# Variants of a minibinder against a Novosphingobium DUF736 protein

The target was a DUF736 domain-containing protein from Novosphingobium.

Target sequence: MNIGIIRMGERGALVGSIATIAVAMNFLLRPVQSSNPKAPRYEICTRNPAGVLVQVGALWEQTSKSTGECFLQGRIDDPSMARPLAVNAFRQDDGSYNIAWLRPQRRAAEPFGVPANDNRDFSVAA

Starting binder sequence: SEFDKMDKEIENFALILLDIMDLFFAVDEKVKKSKDPKEKEELEKEFARIYEMIEDFLEFIFKVRAEVERLKAAAQ

Co-folded model of the target and the binder:
Amino acid sequence: MNIGIIRMGERGALVGSIATIAVAMNFLLRPVQSSNPKAPRYEICTRNPAGVLVQVGALWEQTSKSTGECFLQGRIDDPSMARPLAVNAFRQDDGSYNIAWLRPQRRAAEPFGVPANDNRDFSVAA
Amino acid sequence: SEFDKMDKEIENFALILLDIMDLFFAVDEKVKKSKDPKEKEELEKEFARIYEMIEDFLEFIFKVRAEVERLKAAAQ
């Protein structure tokens, strides 16, 4: 399900917007400089109602095993949210990313309605 | 400290950029909804101008951040 967009400018500027029933924000992607291969590629930053810059999530670079294409994966999380919002960002032909929410898939150990692959694990397995 | 003041100014620049982004995404939405080719063309020009401002401002913010970090390292 498409819930937003990340625009990329000619000079590589990344700016995003996301809207669900509970989350509506424009956000900046702050690059992370780290040699740690488990570190995120970007931090997701926005303005809170008090006008303060806050970090509300992160995005990791991933590679699709089925297509070999690179994408961004991560979550938006804040103490005011009941649970993290899991997101994927897929590159479009026009250079933008489509932000998608994927309904959790069921794993064999749990009955109906339990997420498969436990969506909390946005996994560097790609 | 002077470094705390500089960090605060960088945060203020980011907050200003988020205000500009509100306008940017509002125009982006109008471009998507427009069915009049002449209106759409004018909106696309506005979109491009605002995006150029965003990229100029981001480049400025990154240059200022890099200089502040260089000064912090030199002061240690």

All structures and outcomes below were predicted computationally, and none was measured in an experiment.

## Trial 1: L18A+E55F

L18A+E55F made the modelled interaction much weaker than that of the starting design. Binder L18, in helix 1, had rested against target F27, L28, T46 and R47. Binder E55, in helix 2, had hydrogen-bonded to the backbone of target loop residues E10 and R11 and formed a salt bridge with R11. The variant could not be placed reliably on the target, and the loss of either nonpolar bulk or the carboxylate could have been responsible.

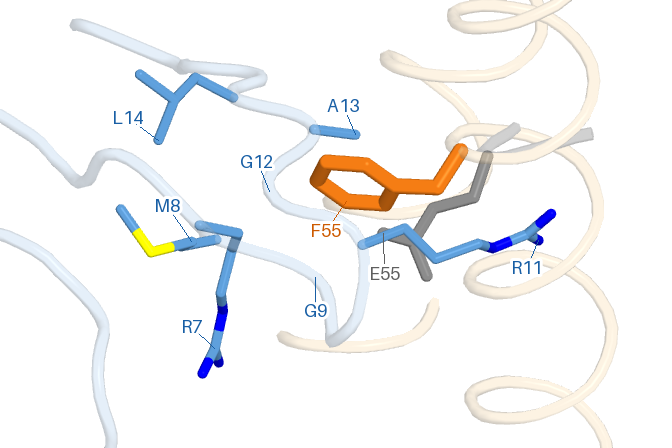
E55F is overlaid on the earlier design's pose near target G9, R11 and A13, with the old side chain gray, the new one orange and target residues blue. Throughout, dashed lines are the polar contacts of just the one model drawn; only those that persist from model to model count as bonds in the text.

## Trial 2: L18Q+D19E

L18Q+D19E was predicted to diminish binding sharply. Glutamine put a polar amide where binder L18 had met target F27 and L28, while glutamate lengthened the acid that had paired with target R47. No dependable binding mode emerged. Burying an amide seemed the likelier cost, although the changes were not separated.

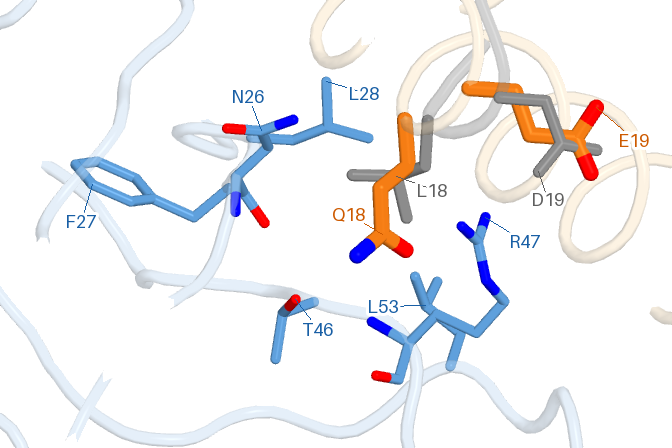
L18Q+D19E is superimposed on the earlier design's pose beside target F27, L28, T46 and R47.

## Trial 3: F25Q

F25Q gave a far poorer predicted binder. In helix 1, binder F25 had lain across target strand residues V15, G16, S17 and N26, whereas the variant had no well-defined position on the target. This single change suggested that the patch needed nonpolar cover, which glutamine supplied poorly.

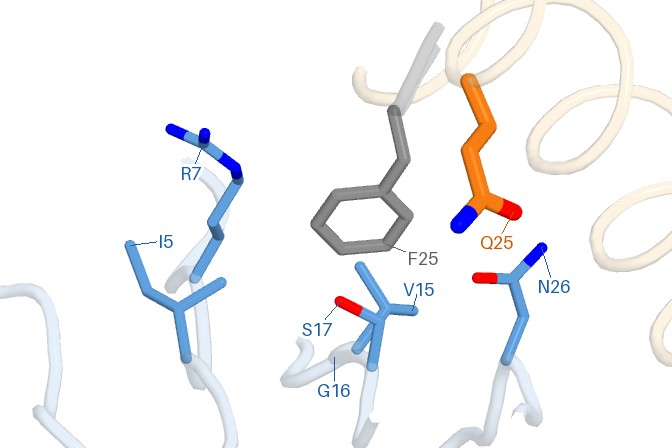
F25Q is shown with target V15, G16, S17 and N26.

## Trial 4: Y51N

With Y51N, the modelled interaction became much weaker. Binder Y51, in helix 2, had stretched along target R7, M8 and G9, hydrogen-bonding to their backbone and that of target A13. The new complex was too uncertain for contacts to be assigned. Asparagine can also form hydrogen bonds, but it was probably too short and polar to fill this space.

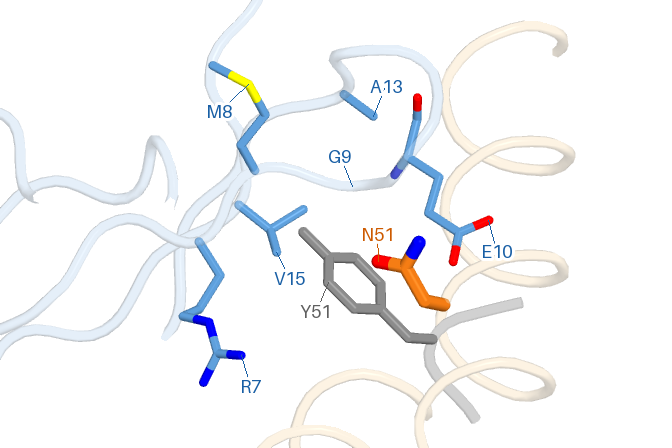
Y51N appears beside target R7, M8, G9 and A13.

## Trial 5: Y51M+E55K

Y51M+E55K greatly diminished predicted binding, and the starting sequence remained the working design. Methionine lacked the hydrogen-bonding hydroxyl of binder Y51, and lysine reversed the charge that had attracted target R11. Repulsion from that arginine was plausible, but with two changes and no trustworthy model of the complex, the cause was unresolved.

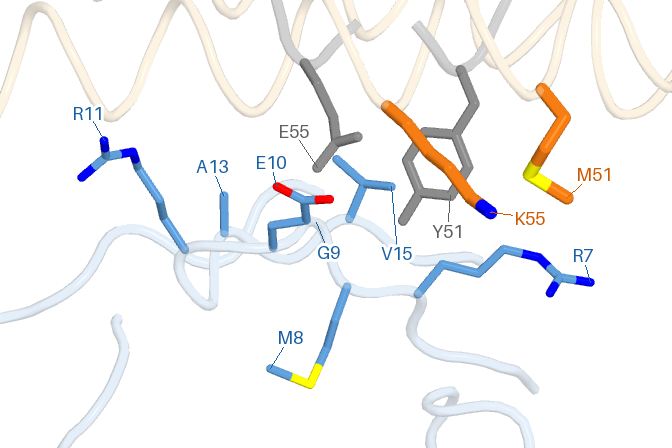
Y51M+E55K is drawn with target R7, G9, E10 and R11.

## Trial 6: A14Y

A14Y made the modelled interaction much stronger, and the variant became the working design. Binder A14, in helix 1, had touched only target L53. Tyrosine kept that contact and also reached target L28 and R30, although binder L17 lost its contact with target L28. The ring probably covered leucine and arginine surface that a methyl group had left exposed.

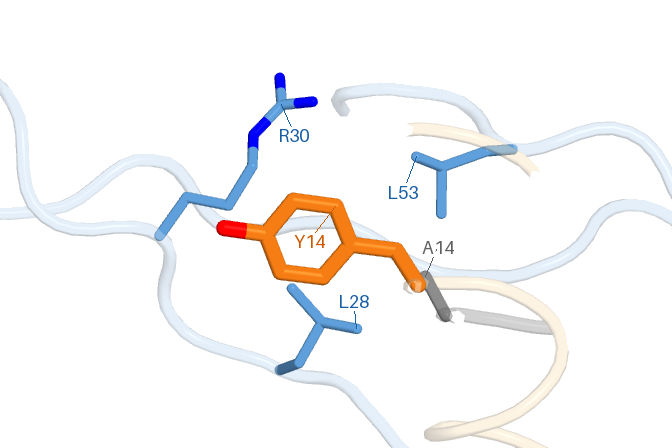
A14Y is shown among target L28, R30 and L53.

## Trial 7: E52Q+E55D

E52Q+E55D produced a poorer predicted binder and was set aside. Both helix 2 glutamates had formed salt bridges with target R11, and neither replacement did. Binder Q52 only grazed the loop. Binder D55 kept hydrogen bonds to the backbone of target E10 and R11 but lost those that E55 made to target G12 and A13 in the working design. Neutralizing one acid and shortening the other apparently loosened the hold on this loop.

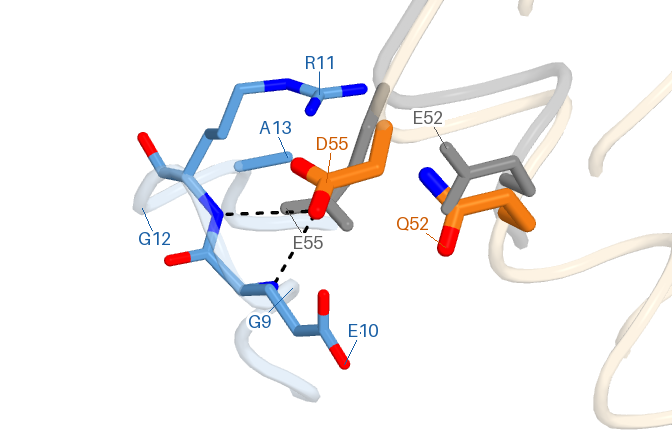
E52Q+E55D is displayed with target G9 through A13.

## Trial 8: F25I+D56E

Predicted binding fell steeply with F25I+D56E. Binder F25 had covered the patch around target G16, and binder D56, in helix 2, had paired with target R11. The variant's placement was unreliable. Isoleucine is nonpolar, but its branch next to the backbone may have fitted the patch badly. This trial could not exclude a cost from the longer acid.

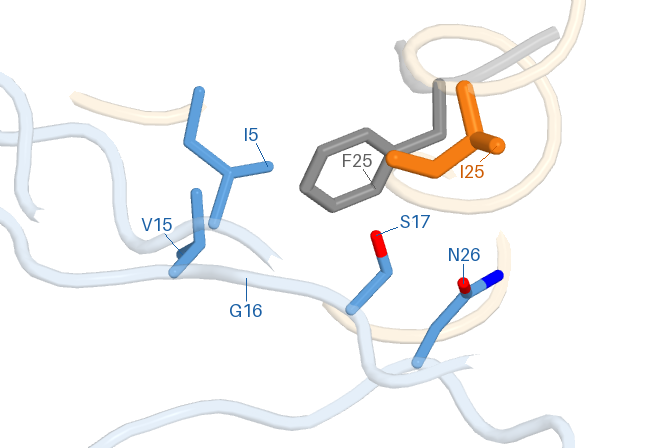
F25I appears with target V15, G16, S17 and N26.

## Trial 9: M21W+E52D

M21W+E52D left the modelled interaction far weaker. Binder M21, in helix 1, had nestled against target V15, F27 and L28. Tryptophan kept V15 but otherwise met target R7, G16 and N26, with a hydrogen bond to the G16 backbone. Binder F24 and F25 both lost contact with target V15, and F25 also with G16, suggesting that the large indole crowded its neighbours. Meanwhile, binder D52 retained a backbone hydrogen bond to target R11 but lacked the salt bridge, a second possible cost.

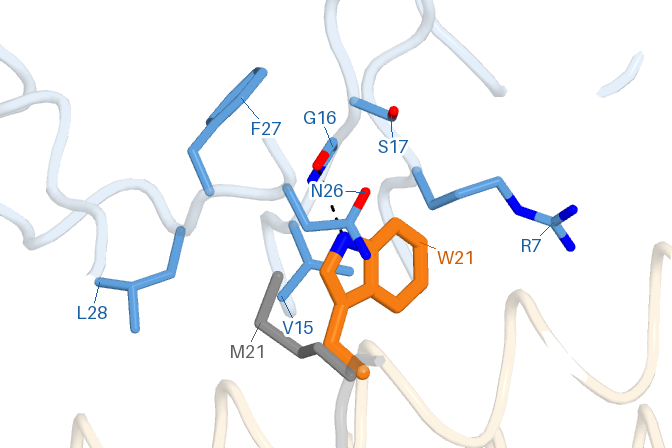
M21W is drawn among target R7, V15, G16, N26, F27 and L28.

## Trial 10: F47R+E55K

The F47R+E55K variant was a much poorer predicted binder. Binder F47, in helix 2, had leaned on target R7, while the arginine replacing it found no lasting partner. Binder K55 gave up the glutamate's salt bridge and hydrogen bonds around target R11 and merely brushed target L14. Losing that network seemed the larger disturbance, though neither change was tested alone.

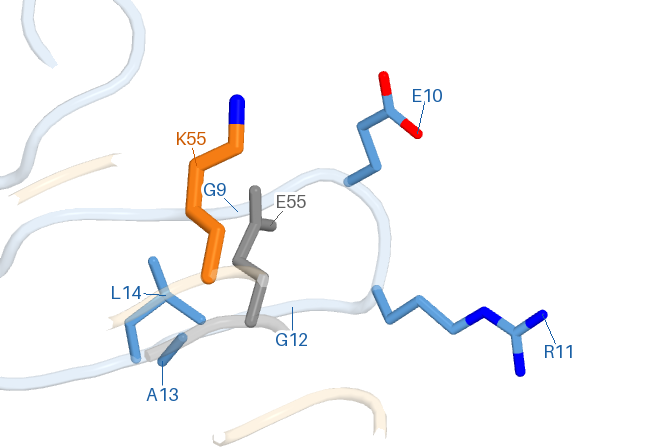
E55K is shown near target G9 through L14.

## Trial 11: F24Y

F24Y was predicted to diminish binding. Binder F24, in helix 1, had contacted target R7 and V15, but tyrosine retained only R7. Binder F25 also lost target V15, and binder Y51 lost its hydrogen bonds to the backbone of target R7 and M8. In this setting, accommodating the added hydroxyl may have unsettled the nearby aromatic side chains.

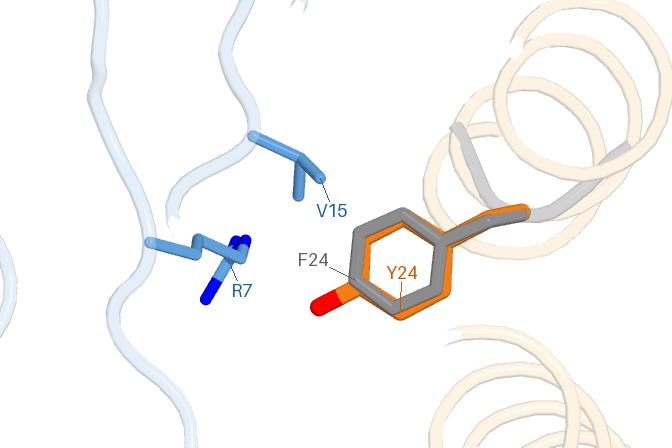
F24Y is pictured with target R7 and V15.

## Trial 12: L18S+D22H

With L18S+D22H, the modelled interaction weakened greatly. Serine removed most of the nonpolar bulk of binder L18. Histidine replaced binder D22, a helix 1 acid that had hydrogen-bonded to target N26 and formed a salt bridge with target R47. No convincing complex was obtained. Like the other replacements of L18, this one came with a second change, so the leucine's importance remained an inference.

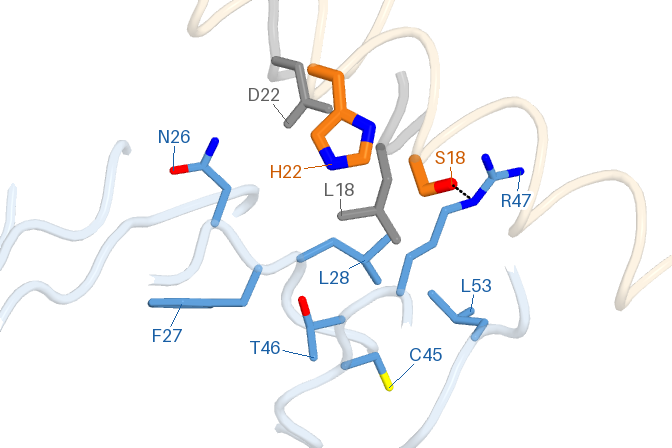
L18S+D22H appears beside target N26, F27, L28, T46 and R47.

## Trial 13: F47R+Y51M

F47R+Y51M was predicted to boost binding, and both changes joined A14Y in the working design. Binder M51 lay against target R7 and G9 without the tyrosine's hydrogen bonds, and binder R47 sat close to the like-charged target R7. Elsewhere, binder L15 and L17 gained contacts with target G51 and L28, respectively, while binder L18 lost target F27 and L28, and binder F62 lost target P31.

These contacts did not readily explain the gain. The result did indicate that the tyrosine's hydrogen bonds were dispensable here, and it pointed to E55K as the likely liability in trials 5 and 10.

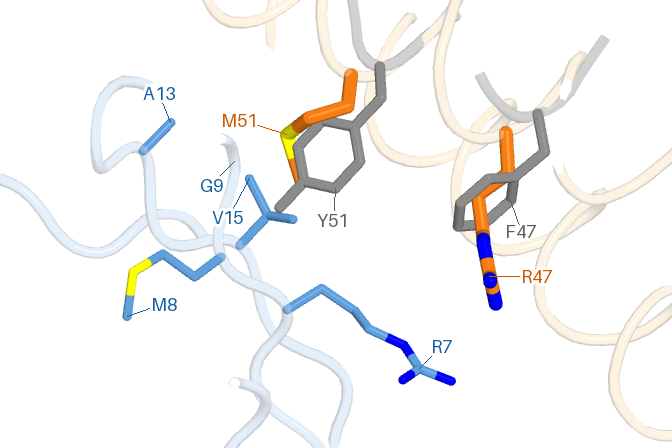
F47R+Y51M is displayed with target R7, M8, G9, A13 and V15.

## Trial 14: L17F

L17F left predicted binding essentially unchanged and was not carried forward. Either side chain at this helix 1 position rested on target L28. Binder L18 regained target F27 and L28, but other contacts lapsed, including that between binder M51 and target R7. The larger ring seemed to redistribute contacts without a net benefit.

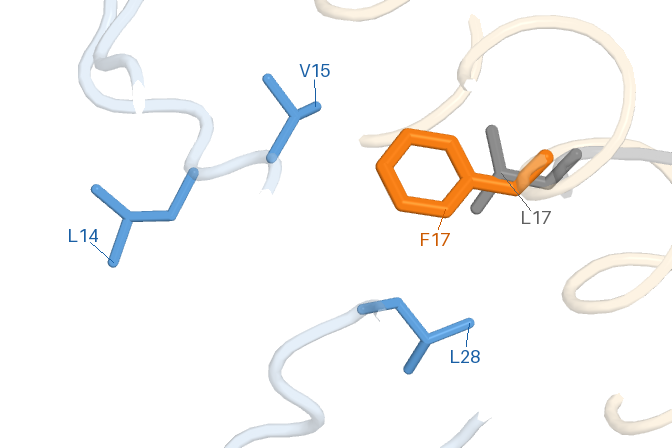
L17F is shown with target L14, V15 and L28.

## Trial 15: F24Y

F24Y, now made in the design carrying F47R+Y51M, had little effect on the modelled interaction and was not kept. Binder Y24 preserved the contacts with both target R7 and V15. Binder F25 gained a contact with target R7, while binder L15 lost a backbone hydrogen bond to target R47. The contrast with trial 11 suggested that the hydroxyl's cost depended on its neighbours, perhaps because binder Y51 was no longer there to be disturbed.

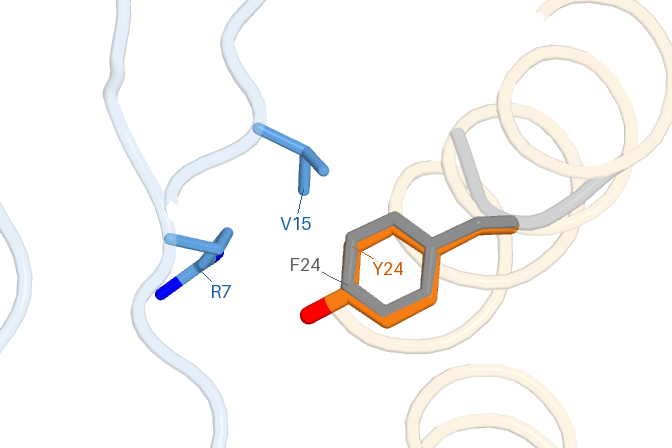
F24Y is drawn next to target R7 and V15.

## Trial 16: M21I+F25L

M21I+F25L yielded a better predicted binder, which became the working design. Binder I21 kept target V15 and L28 but released F27, which binder L18 picked up. Binder L25 covered target G16 and N26 without reaching V15 or S17. Both new residues had smaller footprints, so the contacts alone did not account for the improvement. Compact nonpolar side chains may have seated helix 1 more comfortably on the strands, but neither change could be credited separately.

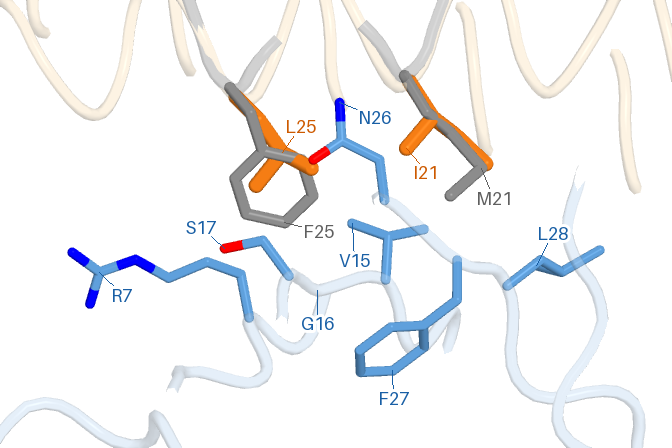
M21I+F25L appears among target V15, G16, N26, F27 and L28.

## Trial 17: L58P

L58P made the modelled interaction far weaker. Binder L58, in helix 2, had bridged target A13 and L28, whereas proline made no consistent contact. The adjacent binder E59 also lost its salt bridge with target R11. Proline lacks the backbone amide hydrogen needed within a helix, so it probably distorted this segment as well as removing a nonpolar contact.

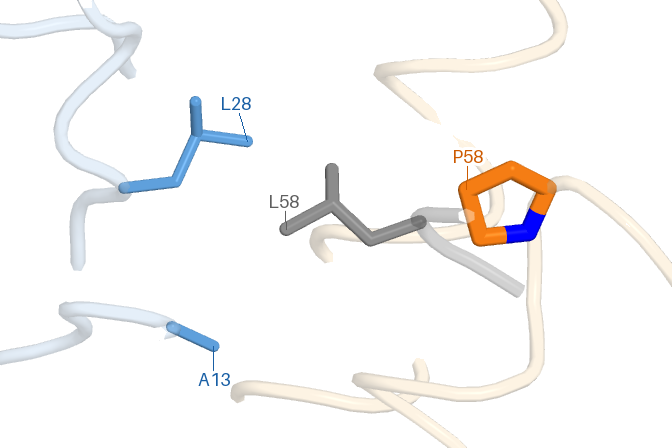
L58P is pictured with target A13 and L28.

## Trial 18: D56E

With D56E, predicted binding stayed about level, and the working design was retained. Binder D56 had formed a salt bridge with target R11, which E56 hardly reached. That bridge appeared expendable, possibly because binder E55 and E59 engaged the same arginine. The result also implicated F25I in the loss in trial 8, although the surrounding sequence differed.

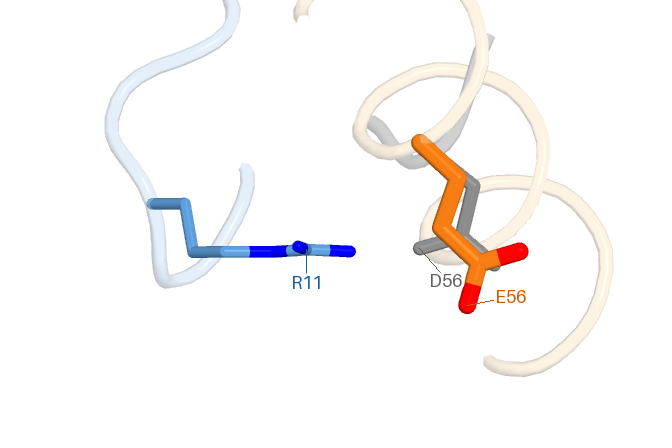
D56E is shown beside target R11.

## Final design

The best design came from trial 16. It carried A14Y+M21I+F25L+F47R+Y51M and was a far better predicted binder than the starting design.

Final binder sequence: SEFDKMDKEIENFYLILLDIIDLFLAVDEKVKKSKDPKEKEELEKERARIMEMIEDFLEFIFKVRAEVERLKAAAQ

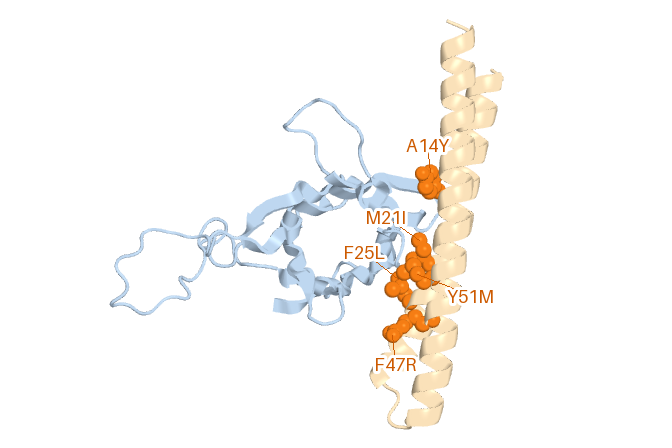
The whole final complex is shown with the target pale blue, the binder pale orange and side chains differing from the start as orange spheres.

## What the predictions favored

Along helix 1, the predictions favored nonpolar cover for the target's strands. The clearest single gain came from tyrosine at binder position 14, spanning target L28, R30 and L53. The best design combined it with leucine at 18, isoleucine at 21 and leucine at 25. Aromatic character was unnecessary at 25, but glutamine was disfavored there, as isoleucine probably was. Small or polar residues at 18 and tryptophan at 21 appeared only in much poorer double variants, and enlarging binder L17 or F24 brought no benefit.

Around this surface, the favored designs set acids against the target's arginines: binder D19 and D22 at target R47, binder D28 at target R7, and a helix 2 cluster at target R11. Within that cluster, E55 appeared the most valuable, with the charge to pair with R11 and the reach to hydrogen-bond along the loop backbone. Every variant that replaced it fared worse, though each carried another change. Position 56 accepted either acid.

Elsewhere in helix 2, the predictions favored a sizeable, largely nonpolar residue at binder position 51 over asparagine, with methionine doing best in combination with arginine at binder position 47. They also favored keeping leucine at 58 against target A13 and L28, and avoiding proline there.